# Side-chain substitutions in a minibinder against a putative Streptomyces polyketide cyclase

The target is a putative polyketide cyclase from Streptomyces.

Target sequence: MYQNLIVARMDPAEADSVAKIFAESDASDLPHRIGVSRRTLWRFHDLYFHLVEGEEDITPNLYRARSHPLYEDIHVKLARHIRPYDPAWSEPKDAMASPFYTWENRR

Starting binder sequence: NDATEAEFLALDNGMYAFLAYLDRLDAESGGGSDEEKRRRRERLLDAYIRLYRRLRREIRERAAAQ

Predicted starting complex, target first:
Amino acid sequence: MYQNLIVARMDPAEADSVAKIFAESDASDLPHRIGVSRRTLWRFHDLYFHLVEGEEDITPNLYRARSHPLYEDIHVKLARHIRPYDPAWSEPKDAMASPFYTWENRR
Amino acid sequence: NDATEAEFLALDNGMYAFLAYLDRLDAESGGGSDEEKRRRRERLLDAYIRLYRRLRREIRERAAAQ
């Protein structure tokens, strides 16, 4: 299972609206196009964490999906709620956290 | 194709830059009440999203005509 963790800013009061936007998009073909197996959204104060899990790294398919109308639709809806954490962000990978330690139970 | 993908990337870069601009406007002193700032942000974002959707449509139409 591959993981991508996206970090951004969100007013915590808007979490239900964001969850509804994703619920509608996740009912479409878009998660299959990108290769998403599981999506988990977290809030903490004004921080937004978005964990995406898939059987492969979703990044290449995410970049290809940017031309698709389904991507456009969720992207414009999220723009009302999700703000860049760093104003210098210019592409999706700029919002992705870098893992620096992993441990798994081998039993 | 690569040129079309670069055009969509540039539009997304523009969206992120526009959101950052809106954040700077909202942070300015004397920019009105919190409610006035929220309404201004909504109006500006509505206008930008209309432009963004139009530009994306134009890119798709040019690509399809080739």

All structures and outcomes described here are computed predictions, not measurements.

Step 1. The starting binder is the first template, and it receives L9A+E42D. L9, in helix 1, rests against target R66, while E42, in helix 2, only grazes target R80. The variant is predicted to gain affinity and becomes the template. A9 makes a backbone hydrogen bond to target R66, D42 forms a salt bridge with target R80, and binder D12 gains contact with target H75. Better engagement of either arginine could account for the gain.

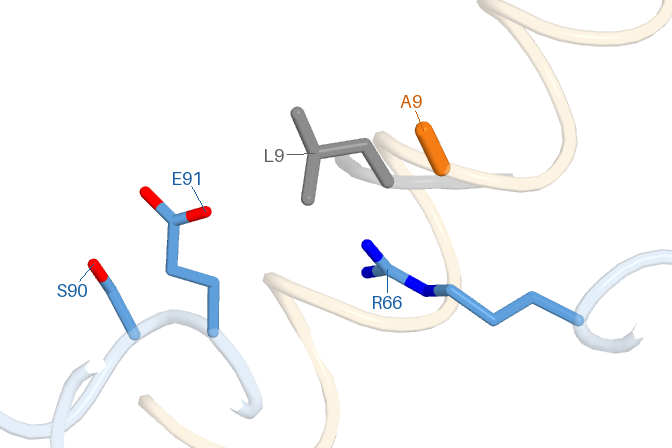
L9A near target R66, S90 and E91, with the old side chain in gray, the new one in orange and target residues in blue. The close-ups each come from a single predicted structure, whose polar contacts are dashed; only those that persist from model to model count as bonds in the text.

Step 2. D12H+L45W alters both helices. D12 pairs with target R66 and hydrogen-bonds to target Y71 and H75, while L45 lies against target A79 and R80. Predicted recognition is far poorer than in the template, which is kept. The variant cannot be placed on the target with confidence. A broken polar network and crowding by tryptophan are both plausible causes.

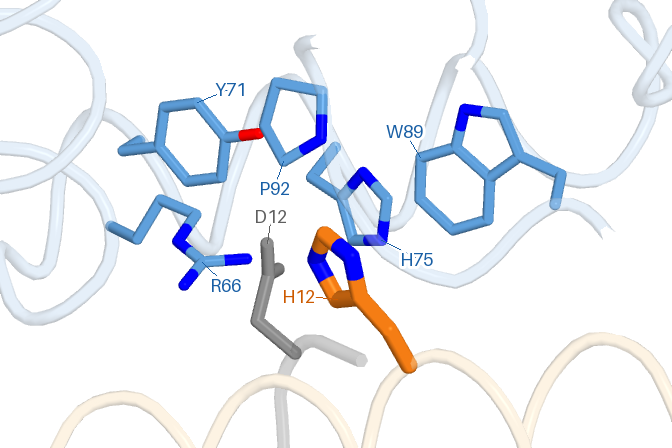
D12H among target R66, Y71, H75, W89 and P92.

Step 3. A20P+R53G replaces A20, which touches target P87, and R53, which pairs with target E72 and covers target V76. The computed outcome is a strongly destabilized complex, so the template stands. Both new residues make only marginal contact, and binder D12 loses its hydrogen bond to target Y71. Proline and glycine also favor helices poorly, which may compound the loss.

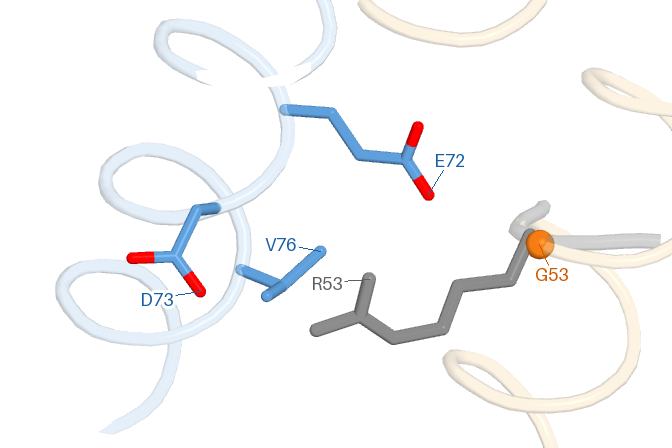
R53G beside target E72, D73 and V76.

Step 4. D12N+R56M removes two charges. D12 engages target R66, Y71 and H75, while R56, in helix 2, pairs with target E72 and bonds to the backbone of target R66. The substitutions are predicted to make a tighter binder, which becomes the template. N12 now bonds to that backbone, and M56 lies against target E72. Binder M15, Y52 and R60 gain contacts with target A79, E72 and S67, respectively. The broader fit may outweigh the lost salt bridges, although neither substitution can be credited alone.

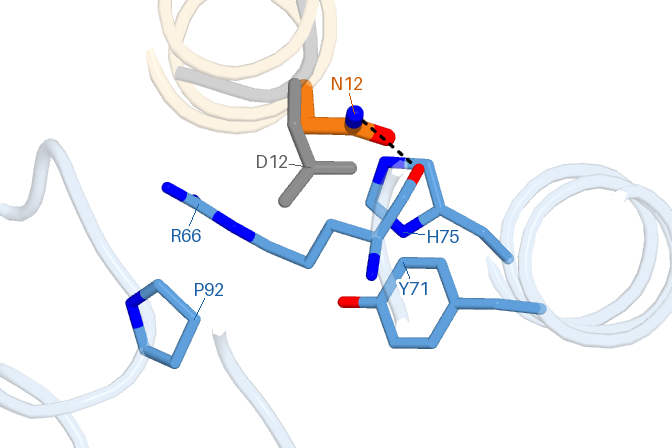
D12N with target R66, Y71, H75 and P92.

Step 5. The binder is changed by D42Y+Y52D, both in helix 2. D42 pairs with target R80, and the Y52 ring covers target E72, H75 and V76. What follows for predicted binding is severe impairment, and the template is retained. Y42 scarcely reaches the target, D52 puts a negative charge beside target E72, and binder R53 loses its salt bridge to that glutamate. Repulsion in place of aromatic packing is a likely contributor.

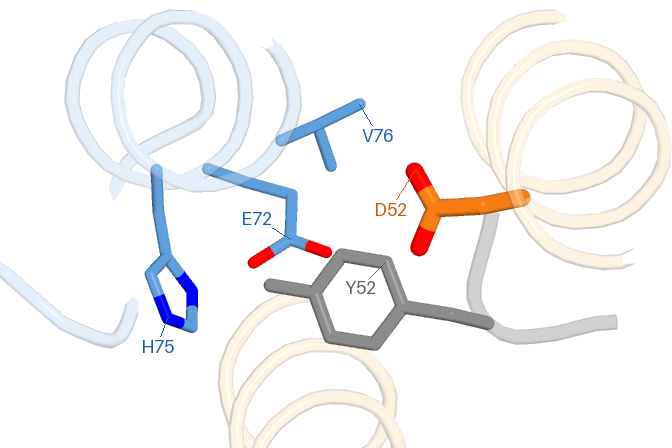
Y52D facing target E72, H75 and V76.

Step 6. In A20N+R60E, the alanine adjoins target P87. The arginine, late in helix 2, pairs with target E72, touches target P69 and bonds to the backbone of target S67. The modelled complex is much looser than with the template, and the variant is dropped. N20 adds contact with target P84 and a hydrogen bond to the backbone of target P87, but E60 confronts target E72 with a like charge. The charge reversal probably overwhelms any benefit at position 20.

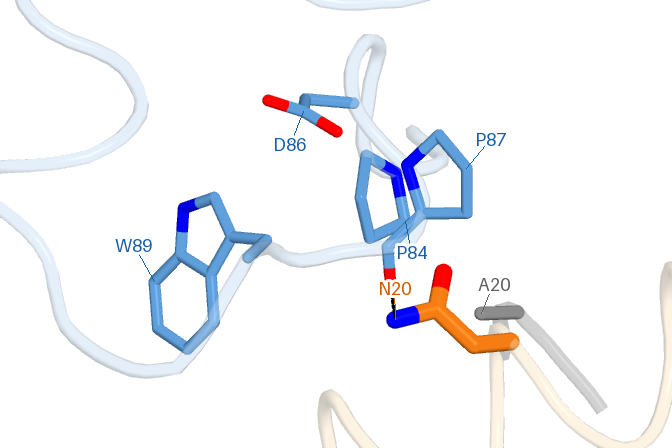
A20N beside target P84, D86, P87 and W89.

Step 7. M15N+D42Y replaces M15, which reaches from helix 1 to target H75 and A79, and D42, the partner of target R80. The variant is expected to lose affinity and is not kept. N15 hydrogen-bonds to target H75, but binder Y16 and Y52 lose contact with that histidine, and L19 with target A79. Y42 forms no salt bridge. One polar bond seems insufficient to repay these losses.

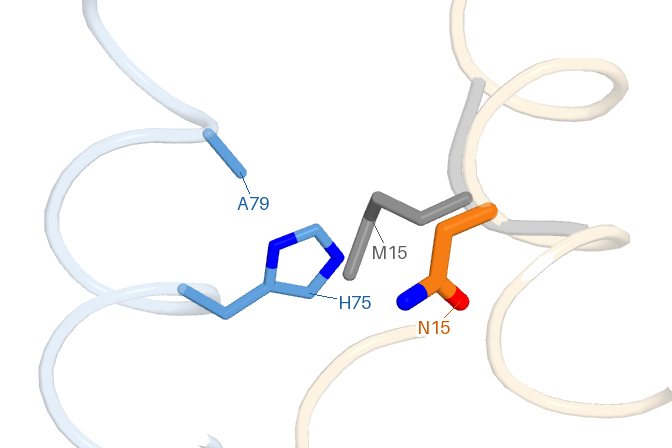
M15N next to target H75 and A79.

Step 8. R41N+R60L exchanges two helix 2 arginines. R41 lies against the like-charged target R83, and R60 engages target S67, P69 and E72. Computed recognition is far poorer than in the template, which remains. N41 only brushes target R83, and L60 has no lasting contact. Binder L19, L22 and D26 all gain contacts with target R83, so the loss of R60, shared with step 6, is the likelier cause.

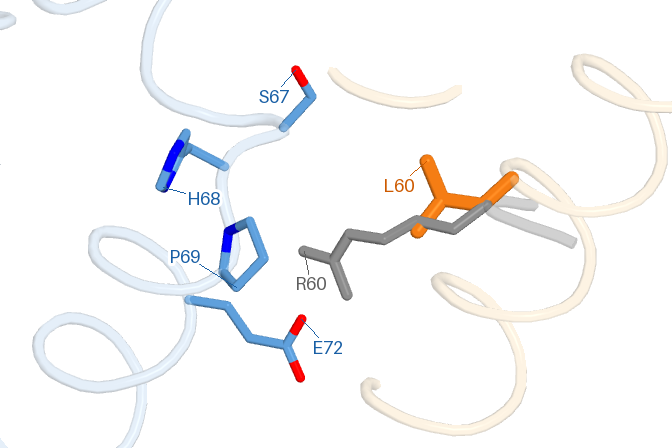
R60L near target S67, H68, P69 and E72.

Step 9. Y16F+D23T falls within helix 1. Y16 nestles against target H75 and the stretch from W89 to P92, while D23 pairs with target R83. The predicted outcome is marked destabilization, and the template is unchanged. F16 keeps most of its neighbors but trades target H75 for P84, and T23 gives up the salt bridge. Either the missing tyrosine hydroxyl or the missing charge could be responsible.

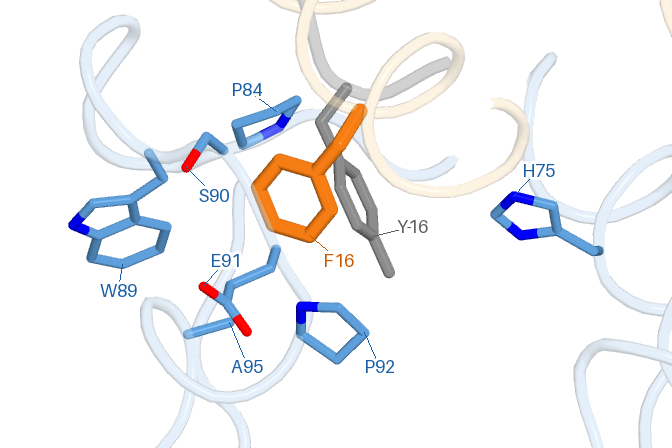
Y16F among target H75, P84, W89, S90, E91 and P92.

Step 10. Y16H+A17K replaces the same tyrosine and its neighbor A17, which lightly touches target W89. The pair is predicted to make a much looser binder and is set aside. H16 retains target H75 and W89 but loses S90, E91 and P92, while K17 finds no steady partner. The smaller, more polar ring probably fills this site less well.

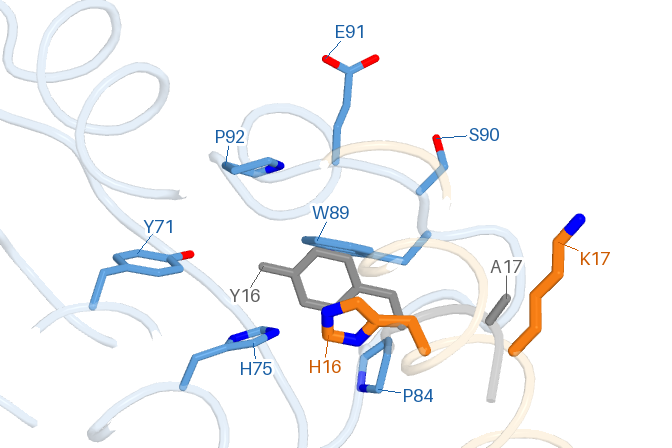
Y16H+A17K with target H75, W89, S90, E91 and P92.

Step 11. The binder is changed by D46E+R53F in helix 2. D46 pairs with target R80, while R53 bridges target E72 and D73 and covers target V76. Severe impairment of binding is predicted, so the template stays. No reliable arrangement of the complex emerges, leaving the cause uncertain. Phenylalanine cannot complement the two acids, however, and step 3 also fares badly without R53.

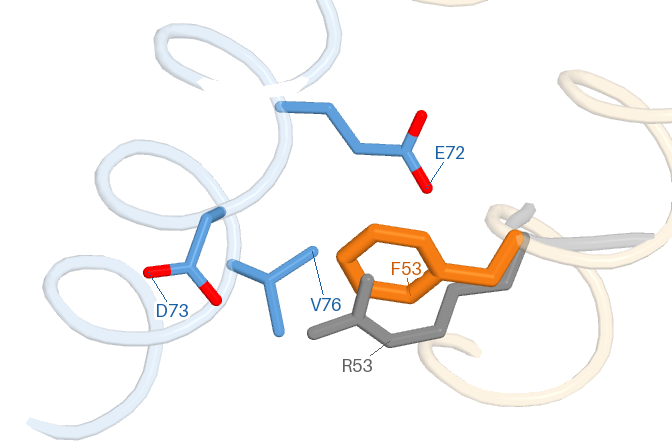
R53F near target E72, D73 and V76, with the variant superimposed on the template's pose.

Step 12. D42E+I49Y lengthens the acid paired with target R80 and enlarges a helix 2 residue resting on target V76. The complex is expected to be far looser than with the template, which is kept. E42 hardly contacts target R80. Y49 reaches target V76 and A79, but binder L45 loses target A79 and Y52 loses target H75. The bulky ring may displace its neighbors, though the lost salt bridge could also matter.

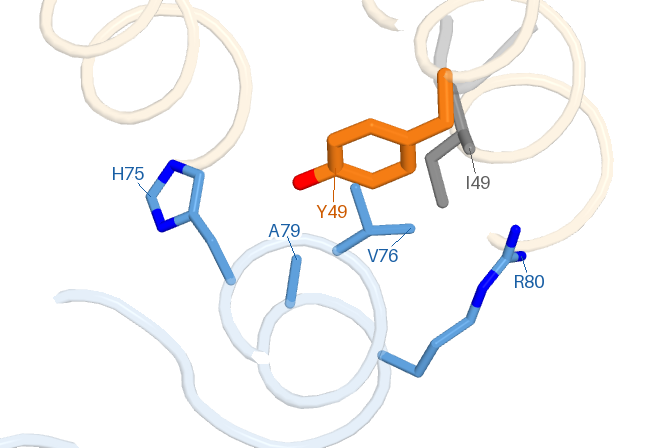
I49Y against target H75, V76, A79 and R80.

Step 13. F8D+N12D places two acids early in helix 1, where F8 leans on target S67 and N12 bonds to the backbone of target R66. The variant is predicted to lose much affinity and is discarded. D8 still touches target S67, and D12 recovers its earlier salt bridge and hydrogen bonds, so the contacts do not explain the result. Lost aromatic surface and the cost of stripping water from carboxylates are possible reasons.

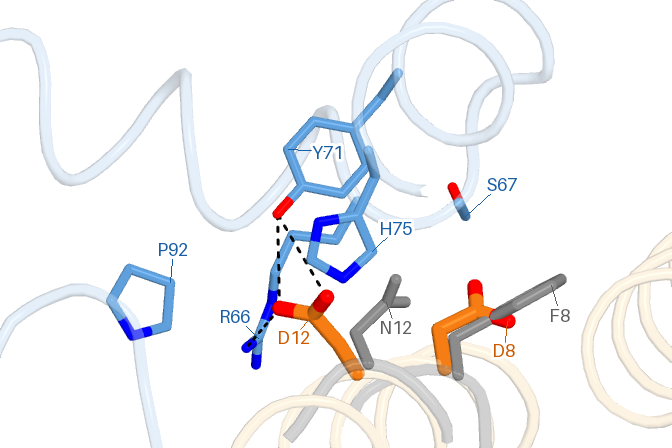
F8D+N12D with target R66, S67, Y71, H75 and P92.

Step 14. N12S+D23T alters the asparagine at the backbone of target R66 and the aspartate paired with target R83. Modelled recognition is poorer than in the template, which stands. S12 touches target R66 without the hydrogen bond, and T23 merely skims target R83 and P84. Both lost interactions may contribute. The larger decline in step 9, which shares D23T, suggests that Y16F carries a cost of its own.

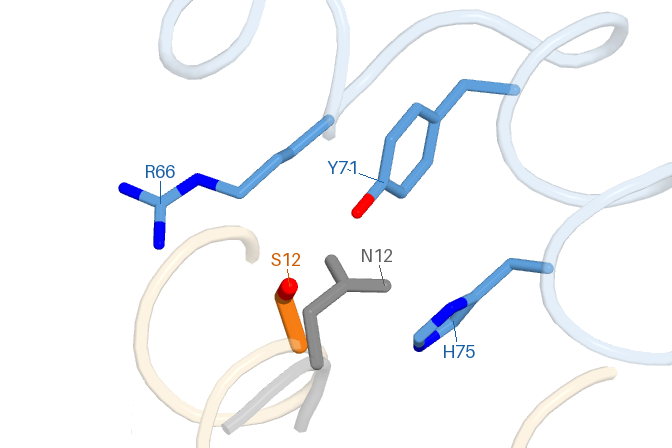
N12S beside target R66, Y71 and H75.

Step 15. D42E+L55Q changes D42, paired with target R80, and L55, a helix 2 residue without persistent target contact. The computed outcome is a stabilized complex, and the variant becomes the template. E42 loses the salt bridge, Q55 remains unengaged, and binder N12 gains a backbone hydrogen bond to target H75. These contacts do not readily explain the gain, though glutamine may suit a position outside the interface better than leucine. Tolerance of D42E here points to I49Y as the main liability in step 12.

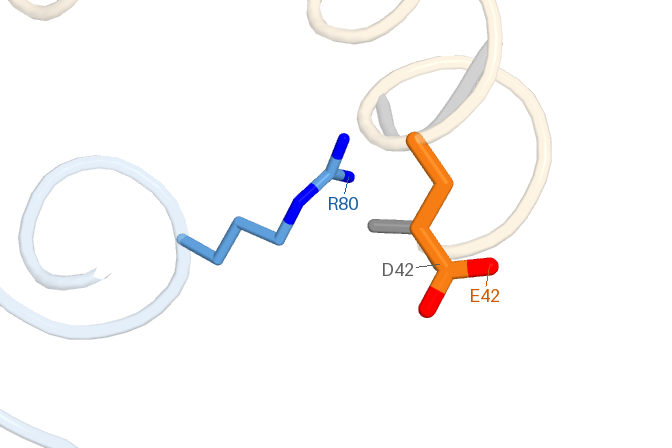
D42E next to target R80.

Step 16. A20R+Y52M replaces A20, against target P87, and Y52, across target E72, H75 and V76. The substitutions are predicted to make a looser binder, and the template is retained. R20 spreads over target P84, P87 and A88 and bonds to the backbone of target P87 and W89, whereas M52 keeps only target V76. Added loop contacts apparently fail to compensate for the missing ring, although R20 may have its own cost.

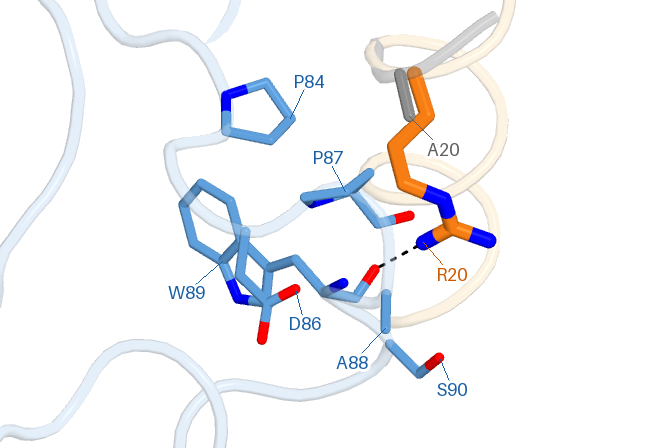
A20R along target P84, P87, A88 and W89.

Step 17. The binder is changed by Y16W+M56R. Y16 contacts target H75 and W89 through P92, and M56 rests on target E72. What follows is a large predicted impairment of binding, and the variant is not adopted. R56 regains its salt bridge and backbone bonding, but W16 touches only target P84 and S90, and binder N12 and Y52 lose target H75. The indole is probably too large to sit as tyrosine does.

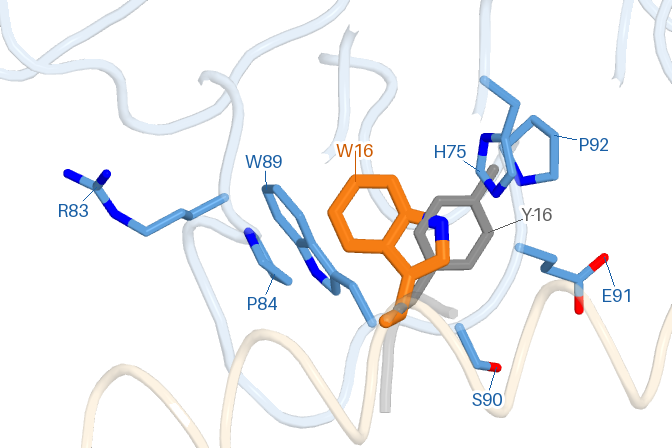
Y16W among target H75, P84, W89, S90, E91 and P92.

The best design is the template from step 15, which has a confidently modelled interface and is predicted to bind far better than the starting binder. Position 42 has returned to glutamate, so the net change is L9A+D12N+L55Q+R56M.

Final binder sequence: NDATEAEFAALNNGMYAFLAYLDRLDAESGGGSDEEKRRRRERLLDAYIRLYRRQMREIRERAAAQ

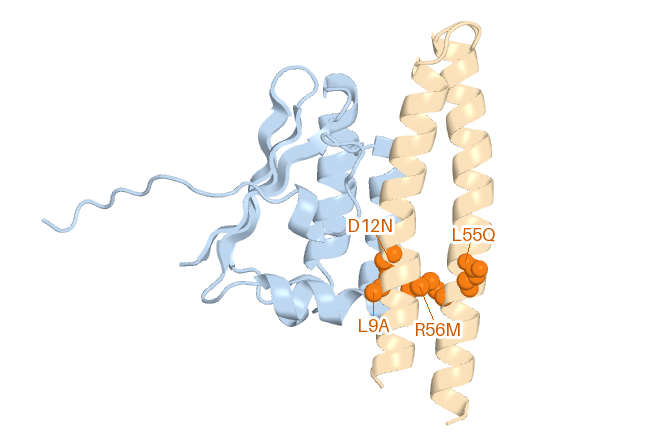
The final complex, with the target in pale blue, the binder in pale orange and side chains that differ from the start as orange spheres.

The predictions favor a binder with closely fitted nonpolar and aromatic side chains at the center and complementary charges around them, although paired substitutions make each assignment an inference. On helix 1, they favor tyrosine at 16, against target H75 and W89 through P92, over phenylalanine, histidine or tryptophan. They also favor F8 on target S67, a neutral amide at 12 for the backbone of target R66, M15 on target H75 and A79, and an acid at 23 near target R83. On helix 2, L45, I49, Y52 and M56 cover the target helix from E72 to R80. R53 and R60 complement the acidic patch at target E72 and D73, and D46 pairs with target R80, whereas a salt bridge from position 42 appears dispensable.

The predictions disfavor acids facing target E72, removal of R53 or R60, bulky rings at 45 or 49, and proline or glycine within the helices. Extra hydrogen bonds or salt bridges do not appear to repay the loss of central packing, especially around target H75 and V76.